The target is a TIGR03668 family PPOX class F420-dependent oxidoreductase from a Nitrospinota bacterium.

Target sequence: MTAPLLPDDAWRFVTRARVARLATASRDAAPHVVPVVFAVVDGKIYVPVDGKQKKDIERLKRLDNIRENAQVSFLVDHYEDDWAKLGFVLIFGSATIIHAEADAAAYEKAAELLREKYAQYRGPITLHAWMIEITLHRAASWGAMGEEEPQK

Starting binder sequence: SEYLKELIAIEKEAKKTGDYKKGIKEAEALKKKLEKAYAKSGSEELDLMIGLAKTIIARLKRAAQ

Modelled complex:
């Protein structure tokens, strides 16, 4: 048995966060990073494949990158002016594309959590049947992870 | 979509029969069809289906080991 990738407080820091930064790279190592919403299910991270418009170039670039190079980084951080309270969790993993029909069990758990976490998915926005699934390989944390208890 | 259902069916059949080599070959062929269709249209849906095809191929290769 190996040690967990993150201590419990670092996991809580991640799961409480509402926005993360997802970094991808092309085959030629051209970097791309965008803000994402997400849910954590069974030790994996699920990022919805939402587009505000059908020609969201930044969303398409992310998908093209993942198809060419599955390696991703996923950053959650907290900034405020009291630097004793700064912290981040940096996750290294690989991304795959899943679909509600092909991957029903994982998709439905993630969709349920996304609807719980983000009010927009409970009414104004329909979750697409597609998602990005991130399998974690290693992680690092730094700084203050907060003292709040996990939400149930 | 017809392509999405075909991808799902390929993986289902491979898991049912244990013939992962056949499933990989069929999924690779379908991925090439998707890539050709994507090159013509630029459709986001086709782009996503190419991604799913890669996911399925990777899963079948692991199962074949």
């Amino acid at each position: 048995m190996t040690a967990p990738l993150l201590p419990d407080d670092a996991w809580r820091f991640v799961t409480r966060a509402r926005v993360a930064r997802l970094a991808t790279a092309s085959r030629d190592a051209a970097p791309h990073v965008v803000p994402v919403v997400f849910a954590v299910v069974d030790g994996k991270i699920y990022v919805p494949v939402d587009g505000k418009q059908k020609k969201d170039i930044e969303r398409l670039k992310r998908l093209d990158n993942i198809r060419e190079n599955a390696q991703v980084s996923f950053l959650v951080d907290h900034y405020e002016d009291d630097w004793a309270k700064l912290g981040f969790v940096l996750i290294f993993g690989s991304a795959t594309i899943i679909h509600a029909e092909a991957d029903a069990a994982a998709y439905e758990k993630a969709a349920e959590l996304l609807r719980e976490k983000y009010a927009q998915y409970r009414g104004p926005i329909t979750l697409h049947a597609w998602m990005i699934e991130i399998t974690l390989h290693r992680a690092a944390s730094w700084g203050a992870m907060g003292e709040e208890e996990p939400q149930k | 979509s017809e392509y999405l259902k075909e991808l799902i069916a390929i993986e289902k059949e491979a898991k049912k029969t244990g013939d992962y080599k056949k499933g990989i070959k069929e999924a690779e062929a379908l991925k090439k069809k998707l890539e050709k269709a994507y090159a013509k249209s630029g459709s986001e849906e086709l782009d996503l289906m190419i991604g799913l095809a890669k996911t399925i191929i990777a899963r079948l290769k692991r199962a074949a080991q």

All structures and binding effects described here are computed predictions, and none has been measured.

## Candidate 1

Q: What do L4F and I8V do in the starting binder's first helix?

A: Predicted binding is reduced. Neither version settles convincingly on the target, so contacts cannot explain why. The start remains the reference.

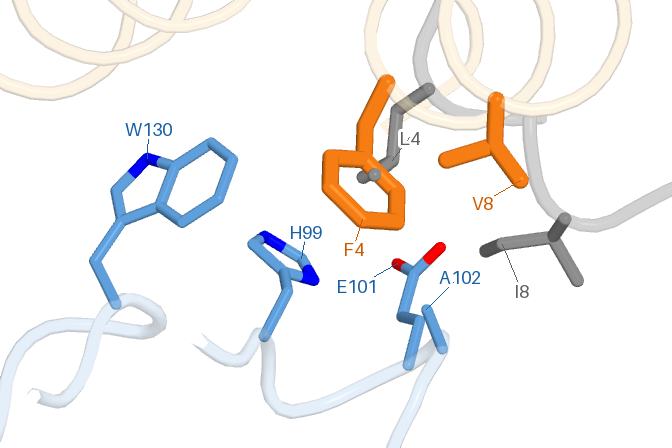
L4F and I8V with target His99, Glu101, Ala102 and Trp130, showing old side chains in gray, new ones in orange and target residues in blue. Throughout, dashed lines are the polar contacts of just the one model drawn; the text counts only contacts that most of the models share.

## Candidate 2

Q: What about D47L and M49L, in helix 3?

A: The modelled interaction gets much stronger, and a defined pose appears. Binder Leu47 lies against target Leu63, Asp64 and Arg67, and Leu49 against target Trp130. Removing a negative charge near Asp64 may help, though neither mutation is tested alone. This becomes the reference.

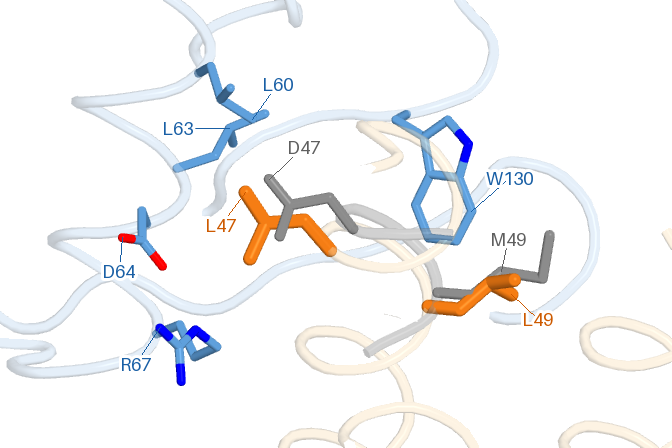
D47L and M49L with target Leu63, Asp64, Arg67 and Trp130.

## Candidate 3

Q: How do lysine in helix 1 and histidine in helix 3, L4K and K54H, fare?

A: The pair is predicted to be deleterious. Binder Lys4 keeps leucine's contact with target His99 and adds a salt bridge to Glu101. However, His54 loses lysine's hydrogen bond to the target's Arg67 backbone, which may outweigh that gain.

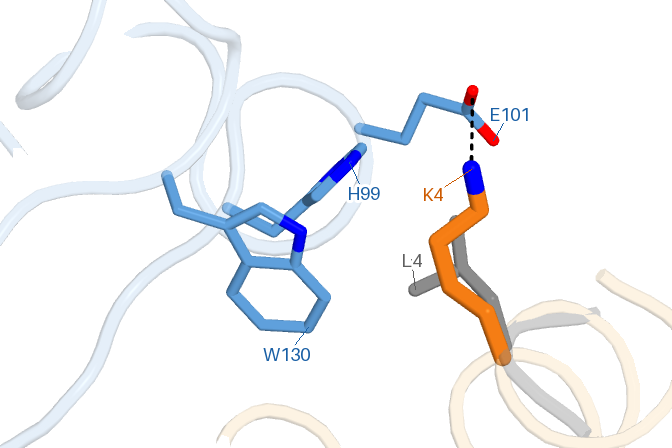
L4K with target His99, Glu101 and Trp130.

## Candidate 4

Q: What happens with aromatic rings in helix 3, L48F and L52Y?

A: Predicted binding is greatly reduced, and no reliable pose remains. In the reference, binder Leu48 touches target Val49, Leu63 and Trp130, while Leu52 touches Ala102 and Trp130. The rings may not fit together here.

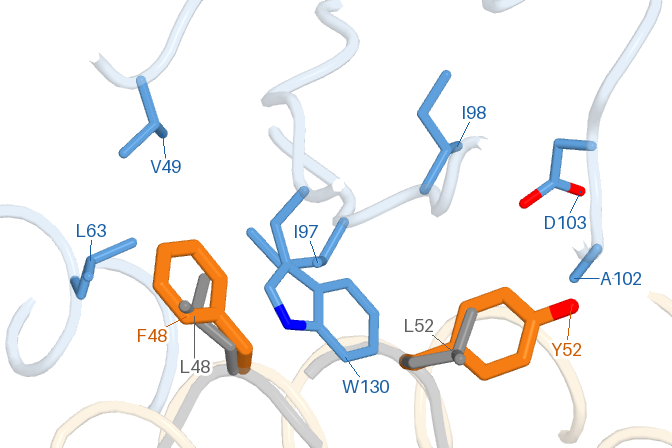
L48F and L52Y with target Val49, Leu63, Ala102 and Trp130.

## Candidate 5

Q: What follows from K16E in helix 1, with G51L and L52F in helix 3?

A: Predicted binding is improved, making this the reference. Binder Gly51 only grazed target Ile97, whereas Leu51 nestles among Leu63, Ile66, Arg67 and Ile97, plausibly filling a hydrophobic gap. Phe52 retains target Ala102 and Trp130 and adds Ile98. Binder position 16 makes no lasting contact either way.

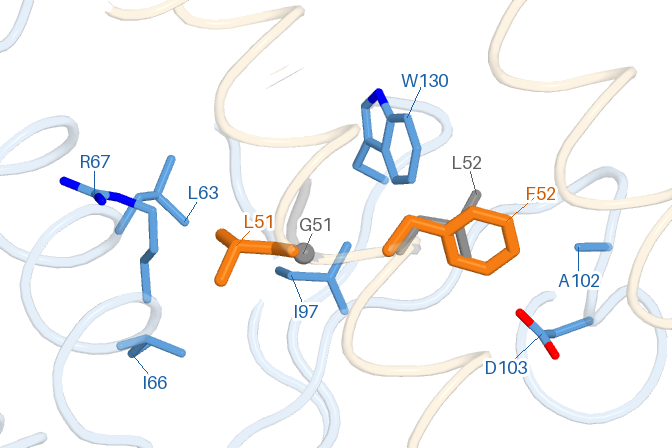
G51L and L52F with target Leu63, Ile66, Arg67, Ile97, Ala102 and Trp130.

## Candidate 6

Q: What do the conservative helix 3 mutations L49V and R59K do?

A: The modelled interaction gets weaker. Binder Val49 still meets target Trp130, and Lys59 keeps the salt bridge to target Asp103. Binder Lys5 loses its bridge to target Glu101, but the mutated residues' own contacts offer no explanation.

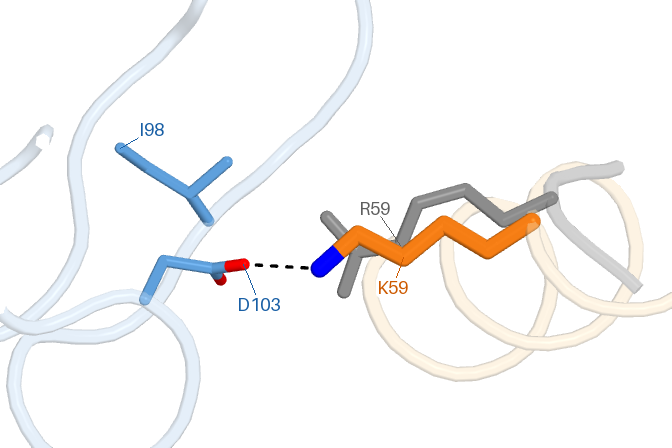
R59K with target Ile98 and Asp103.

## Candidate 7

Q: And L4S in helix 1, with R59H in helix 3?

A: These are predicted to be strongly deleterious. Binder Ser4 keeps target Trp130 but loses His99. Histidine at binder position 59, shorter than arginine and mostly uncharged, forms no bridge to target Asp103. Binder Lys5 and Ile8 also leave target Glu101, suggesting that helix 1 shifts.

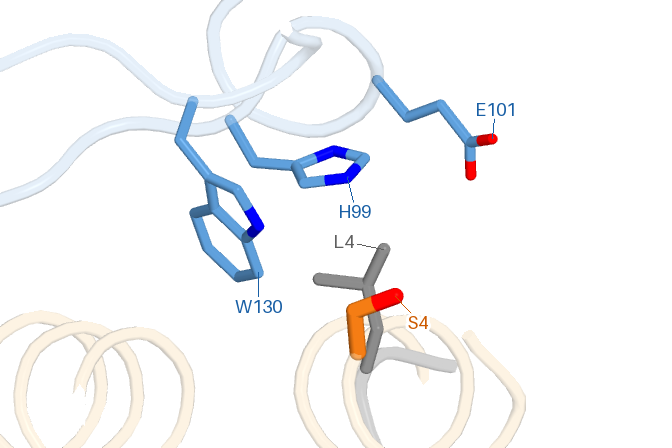
L4S with target His99, Glu101 and Trp130.

## Candidate 8

Q: What comes of K54Q and A58K, late in helix 3?

A: The pair is predicted to be beneficial and becomes the reference. Binder Gln54 preserves the hydrogen bond to the target's Arg67 backbone and now also rests against that residue, perhaps because it lacks lysine's repelling charge. Lys58 brushes target Ser94 and Thr96, where alanine had no stable contact.

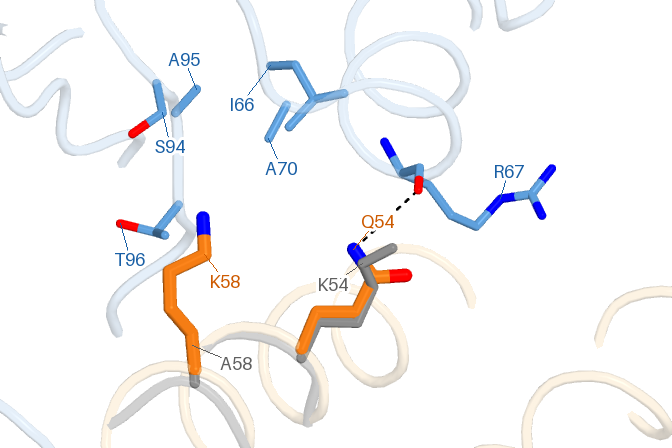
K54Q and A58K with target Arg67, Ser94 and Thr96.

## Candidate 9

Q: How does helix 3 respond to L48F with T55S?

A: Predicted binding is reduced. Binder Phe48 adds target Val49, Ile97 and His128 to leucine's partners, Leu63 and Trp130. But Ser55 loses threonine's hydrogen bond to the target's Ile97 backbone and only skims Thr96, and binder Arg59 loses target Asp103. Extra contact at one position need not mean a better overall fit.

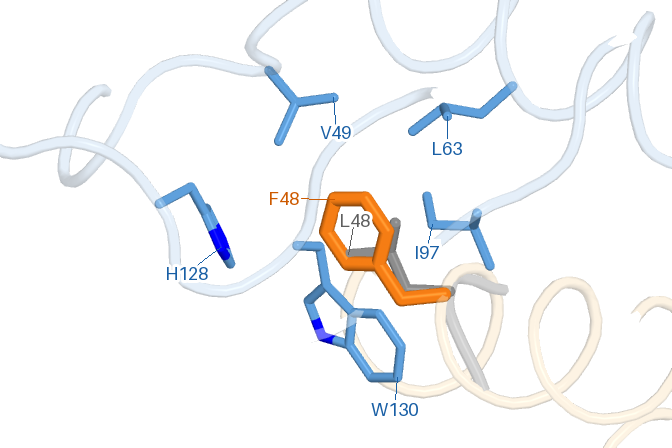
L48F with target Val49, Leu63, Ile97, His128 and Trp130.

## Candidate 10

Q: What about L48E and L51W, midway along helix 3?

A: The modelled interaction gets much weaker, and the pose becomes uncertain. Both binder leucines sat against target Leu63. Glutamate probably pays for bringing charge to this nonpolar surface, and tryptophan may be too bulky beside target Ile66 and Ile97.

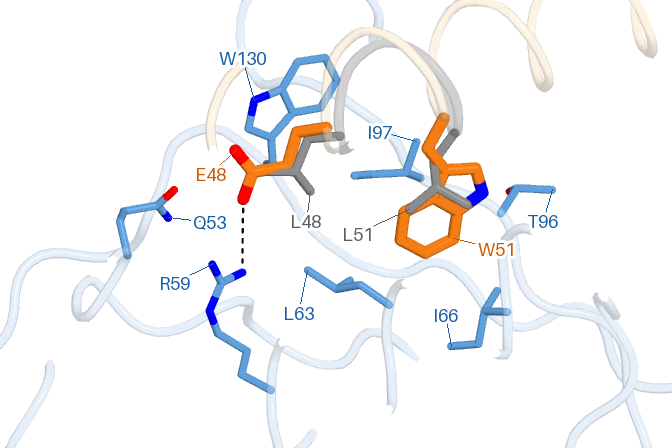
L48E and L51W with target Leu63, Ile66, Ile97 and Trp130.

## Candidate 11

Q: What is the effect of L4G in helix 1 and Q54M in helix 3?

A: Predicted binding falls sharply. Binder Gly4 has no side chain to reach target His99, and glycine tends to destabilize helices. Met54 still touches target Arg67 but cannot donate glutamine's hydrogen bond to its backbone.

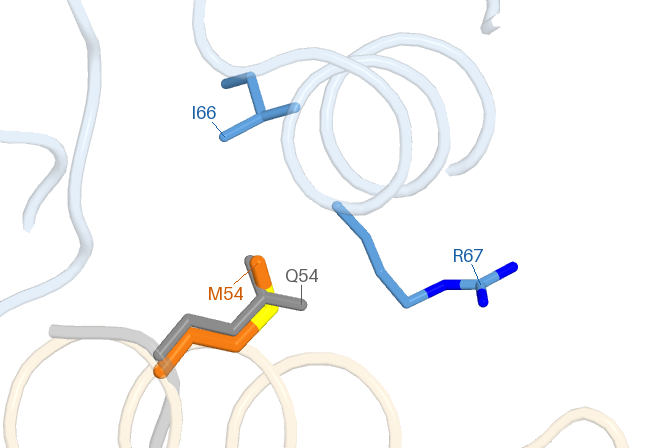
Q54M with target Ile66 and Arg67.

## Candidate 12

Q: How do Y38L in helix 2 and L51V in helix 3 compare with the reference?

A: They are predicted to be deleterious. Binder Leu38 lacks the hydroxyl that let tyrosine hydrogen-bond to target Asp64, and only brushes Arg67. The shorter Val51 keeps target Arg67 and Ile97 but no longer reaches Leu63 or Ile66.

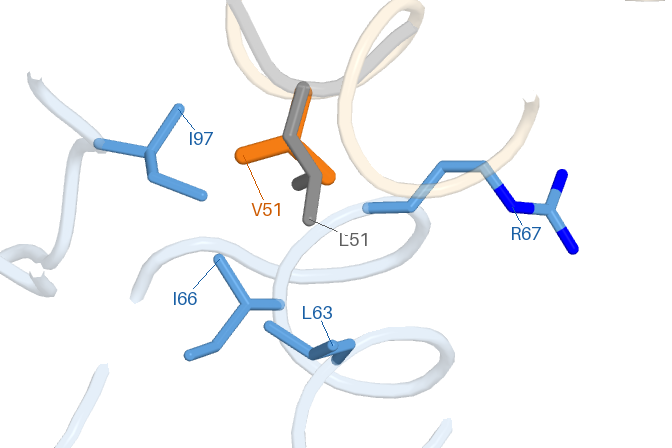
L51V with target Leu63, Ile66, Arg67 and Ile97.

## Candidate 13

Q: What do neighbouring glutamates in helix 3, L47E and L48E, do?

A: Predicted binding is greatly reduced. Binder Glu47 hydrogen-bonds to the target's Asp64 backbone, but brings like charges together and loses Arg67. Glu48 hydrogen-bonds to target Trp130 and trades Leu63 for Ile97. The new bonds probably cannot repay the cost of burying charge.

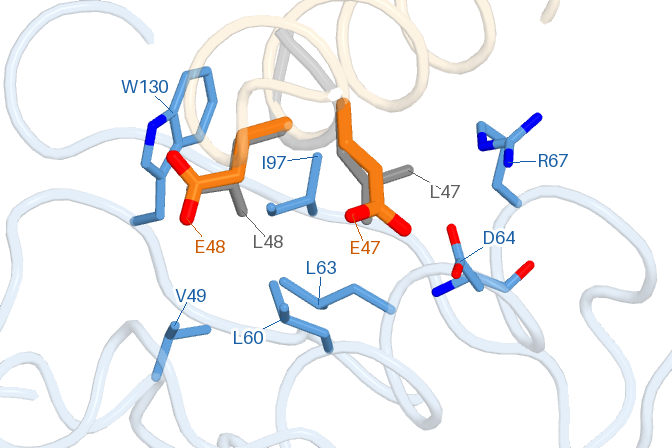
L47E and L48E with target Leu63, Asp64, Arg67, Ile97 and Trp130.

## Candidate 14

Q: What happens when helix 3 takes E45F, L48S and F52T?

A: The modelled interaction gets far weaker. Binder Phe45 leans on target Trp130, which glutamate only grazed. However, Ser48 loses target Leu63, and Thr52 swaps nonpolar contact with Ala102 and Trp130 for a hydrogen bond to Trp130. Binder Gln54 also loses its bond to target Arg67. The added ring apparently cannot compensate.

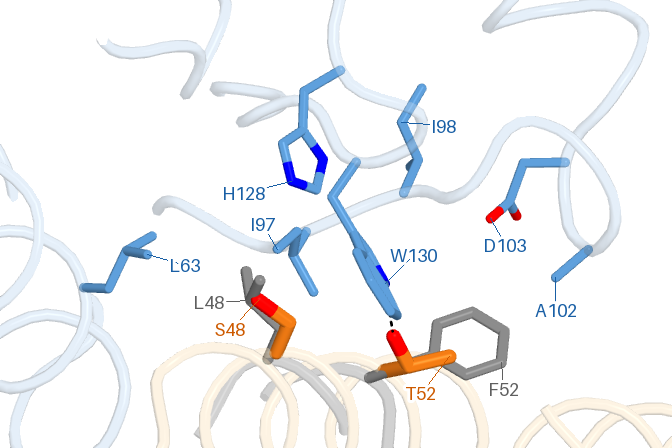
L48S and F52T with target Leu63, Ala102 and Trp130.

## Candidate 15

Q: And L47N with G restored at position 51 by L51G, a turn apart in helix 3?

A: This combination is predicted to be strongly deleterious. Binder Asn47 hydrogen-bonds to target Asp64 and Arg67 but leaves Leu63, while Gly51 keeps only a faint touch on Ile97. Polar bonds seem a poor substitute for covering this hydrophobic patch.

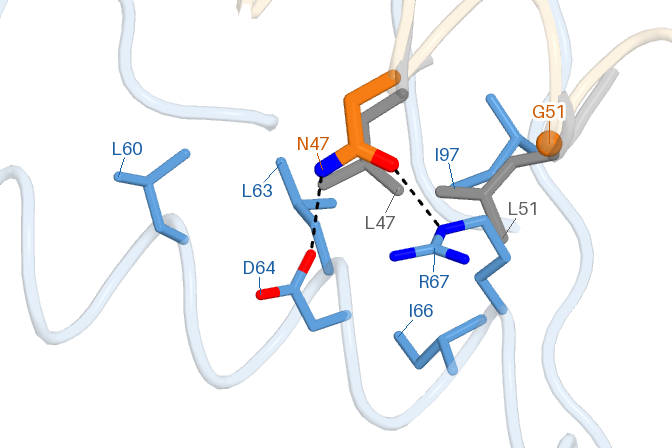
L47N and L51G with target Leu63, Asp64, Ile66, Arg67 and Ile97.

## Candidate 16

Q: What do E44M and T55W do, toward opposite ends of helix 3?

A: Predicted binding drops steeply. Binder Met44 gains target Val49 and Leu63 but gives up glutamate's salt bridge to target Arg59. Trp55 stays against target Thr96 without the hydrogen bond to the Ile97 backbone. The binder's own Arg59 also loses target Asp103, so the added bulk may displace the helix.

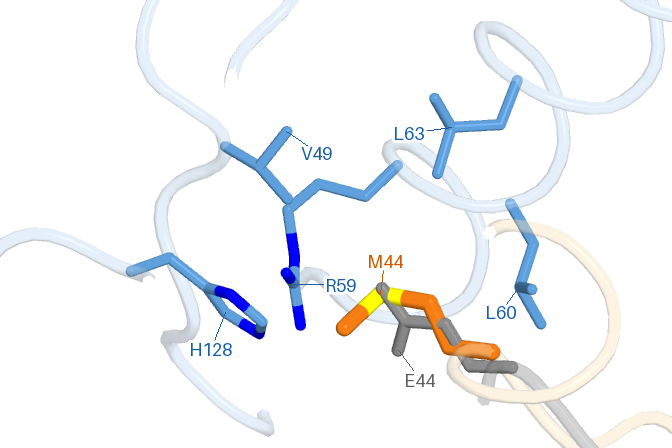
E44M with target Val49, Arg59, Leu60 and Leu63.

## Candidate 17

Q: What results from L4K in helix 1, with E44Q and E45Q in helix 3?

A: The modelled interaction gets much weaker. Binder Lys4 keeps target His99, adds Trp130 and again bridges to Glu101. Gln44 replaces the salt bridge to target Arg59 with a hydrogen bond, and Gln45, like glutamate, only grazes Trp130. Lost charge pairing may matter, though the mutations' effects cannot be separated.

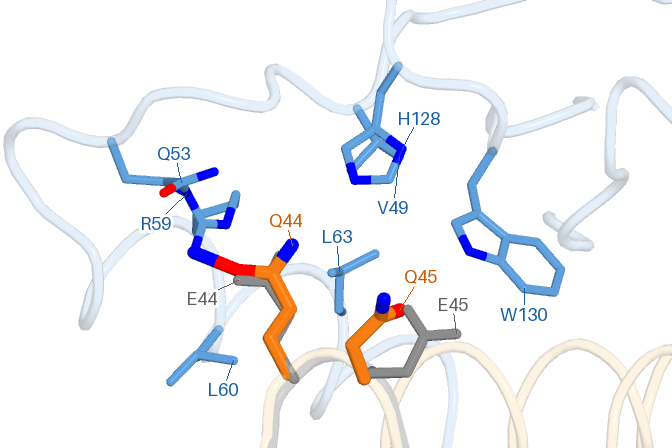
E44Q and E45Q with target Arg59, Leu60 and Trp130.

## What the target wants

Candidate 8 is the best overall, carrying K16E, D47L, M49L, G51L, L52F, K54Q and A58K. It has a confidently modelled interface and far better predicted binding than the start.

Final binder sequence: SEYLKELIAIEKEAKETGDYKKGIKEAEALKKKLEKAYAKSGSEELLLLILFAQTIIKRLKRAAQ

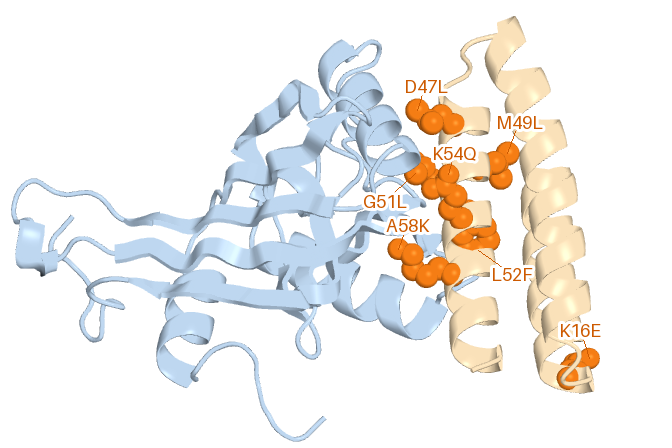
The final complex, with the target in pale blue, the binder in pale orange and side chains that differ from the start as orange spheres.

The predictions favor a hydrophobic face on binder helix 3. Leu47, Leu48 and Leu51 gather around target Leu63, while Leu48, Leu49 and Phe52 cover target Trp130. Helix 1 adds Leu4 against target His99 and Ile8 against Ala102.

Around this core, they favor hydrogen bonds from binder Gln54 and Thr55 to the backbones of target Arg67 and Ile97, and from Tyr38 to target Asp64. Salt bridges join binder Glu44 to target Arg59, binder Arg59 to target Asp103, and binder Lys5 to target Glu101.

Because mutations came in groups, individual preferences remain inferences. The predictions argue against charged or small polar side chains at binder positions 47, 48 and 52, rings at 48, anything much smaller or larger than leucine at 51, and trading the surrounding polar bonds for extra bulk.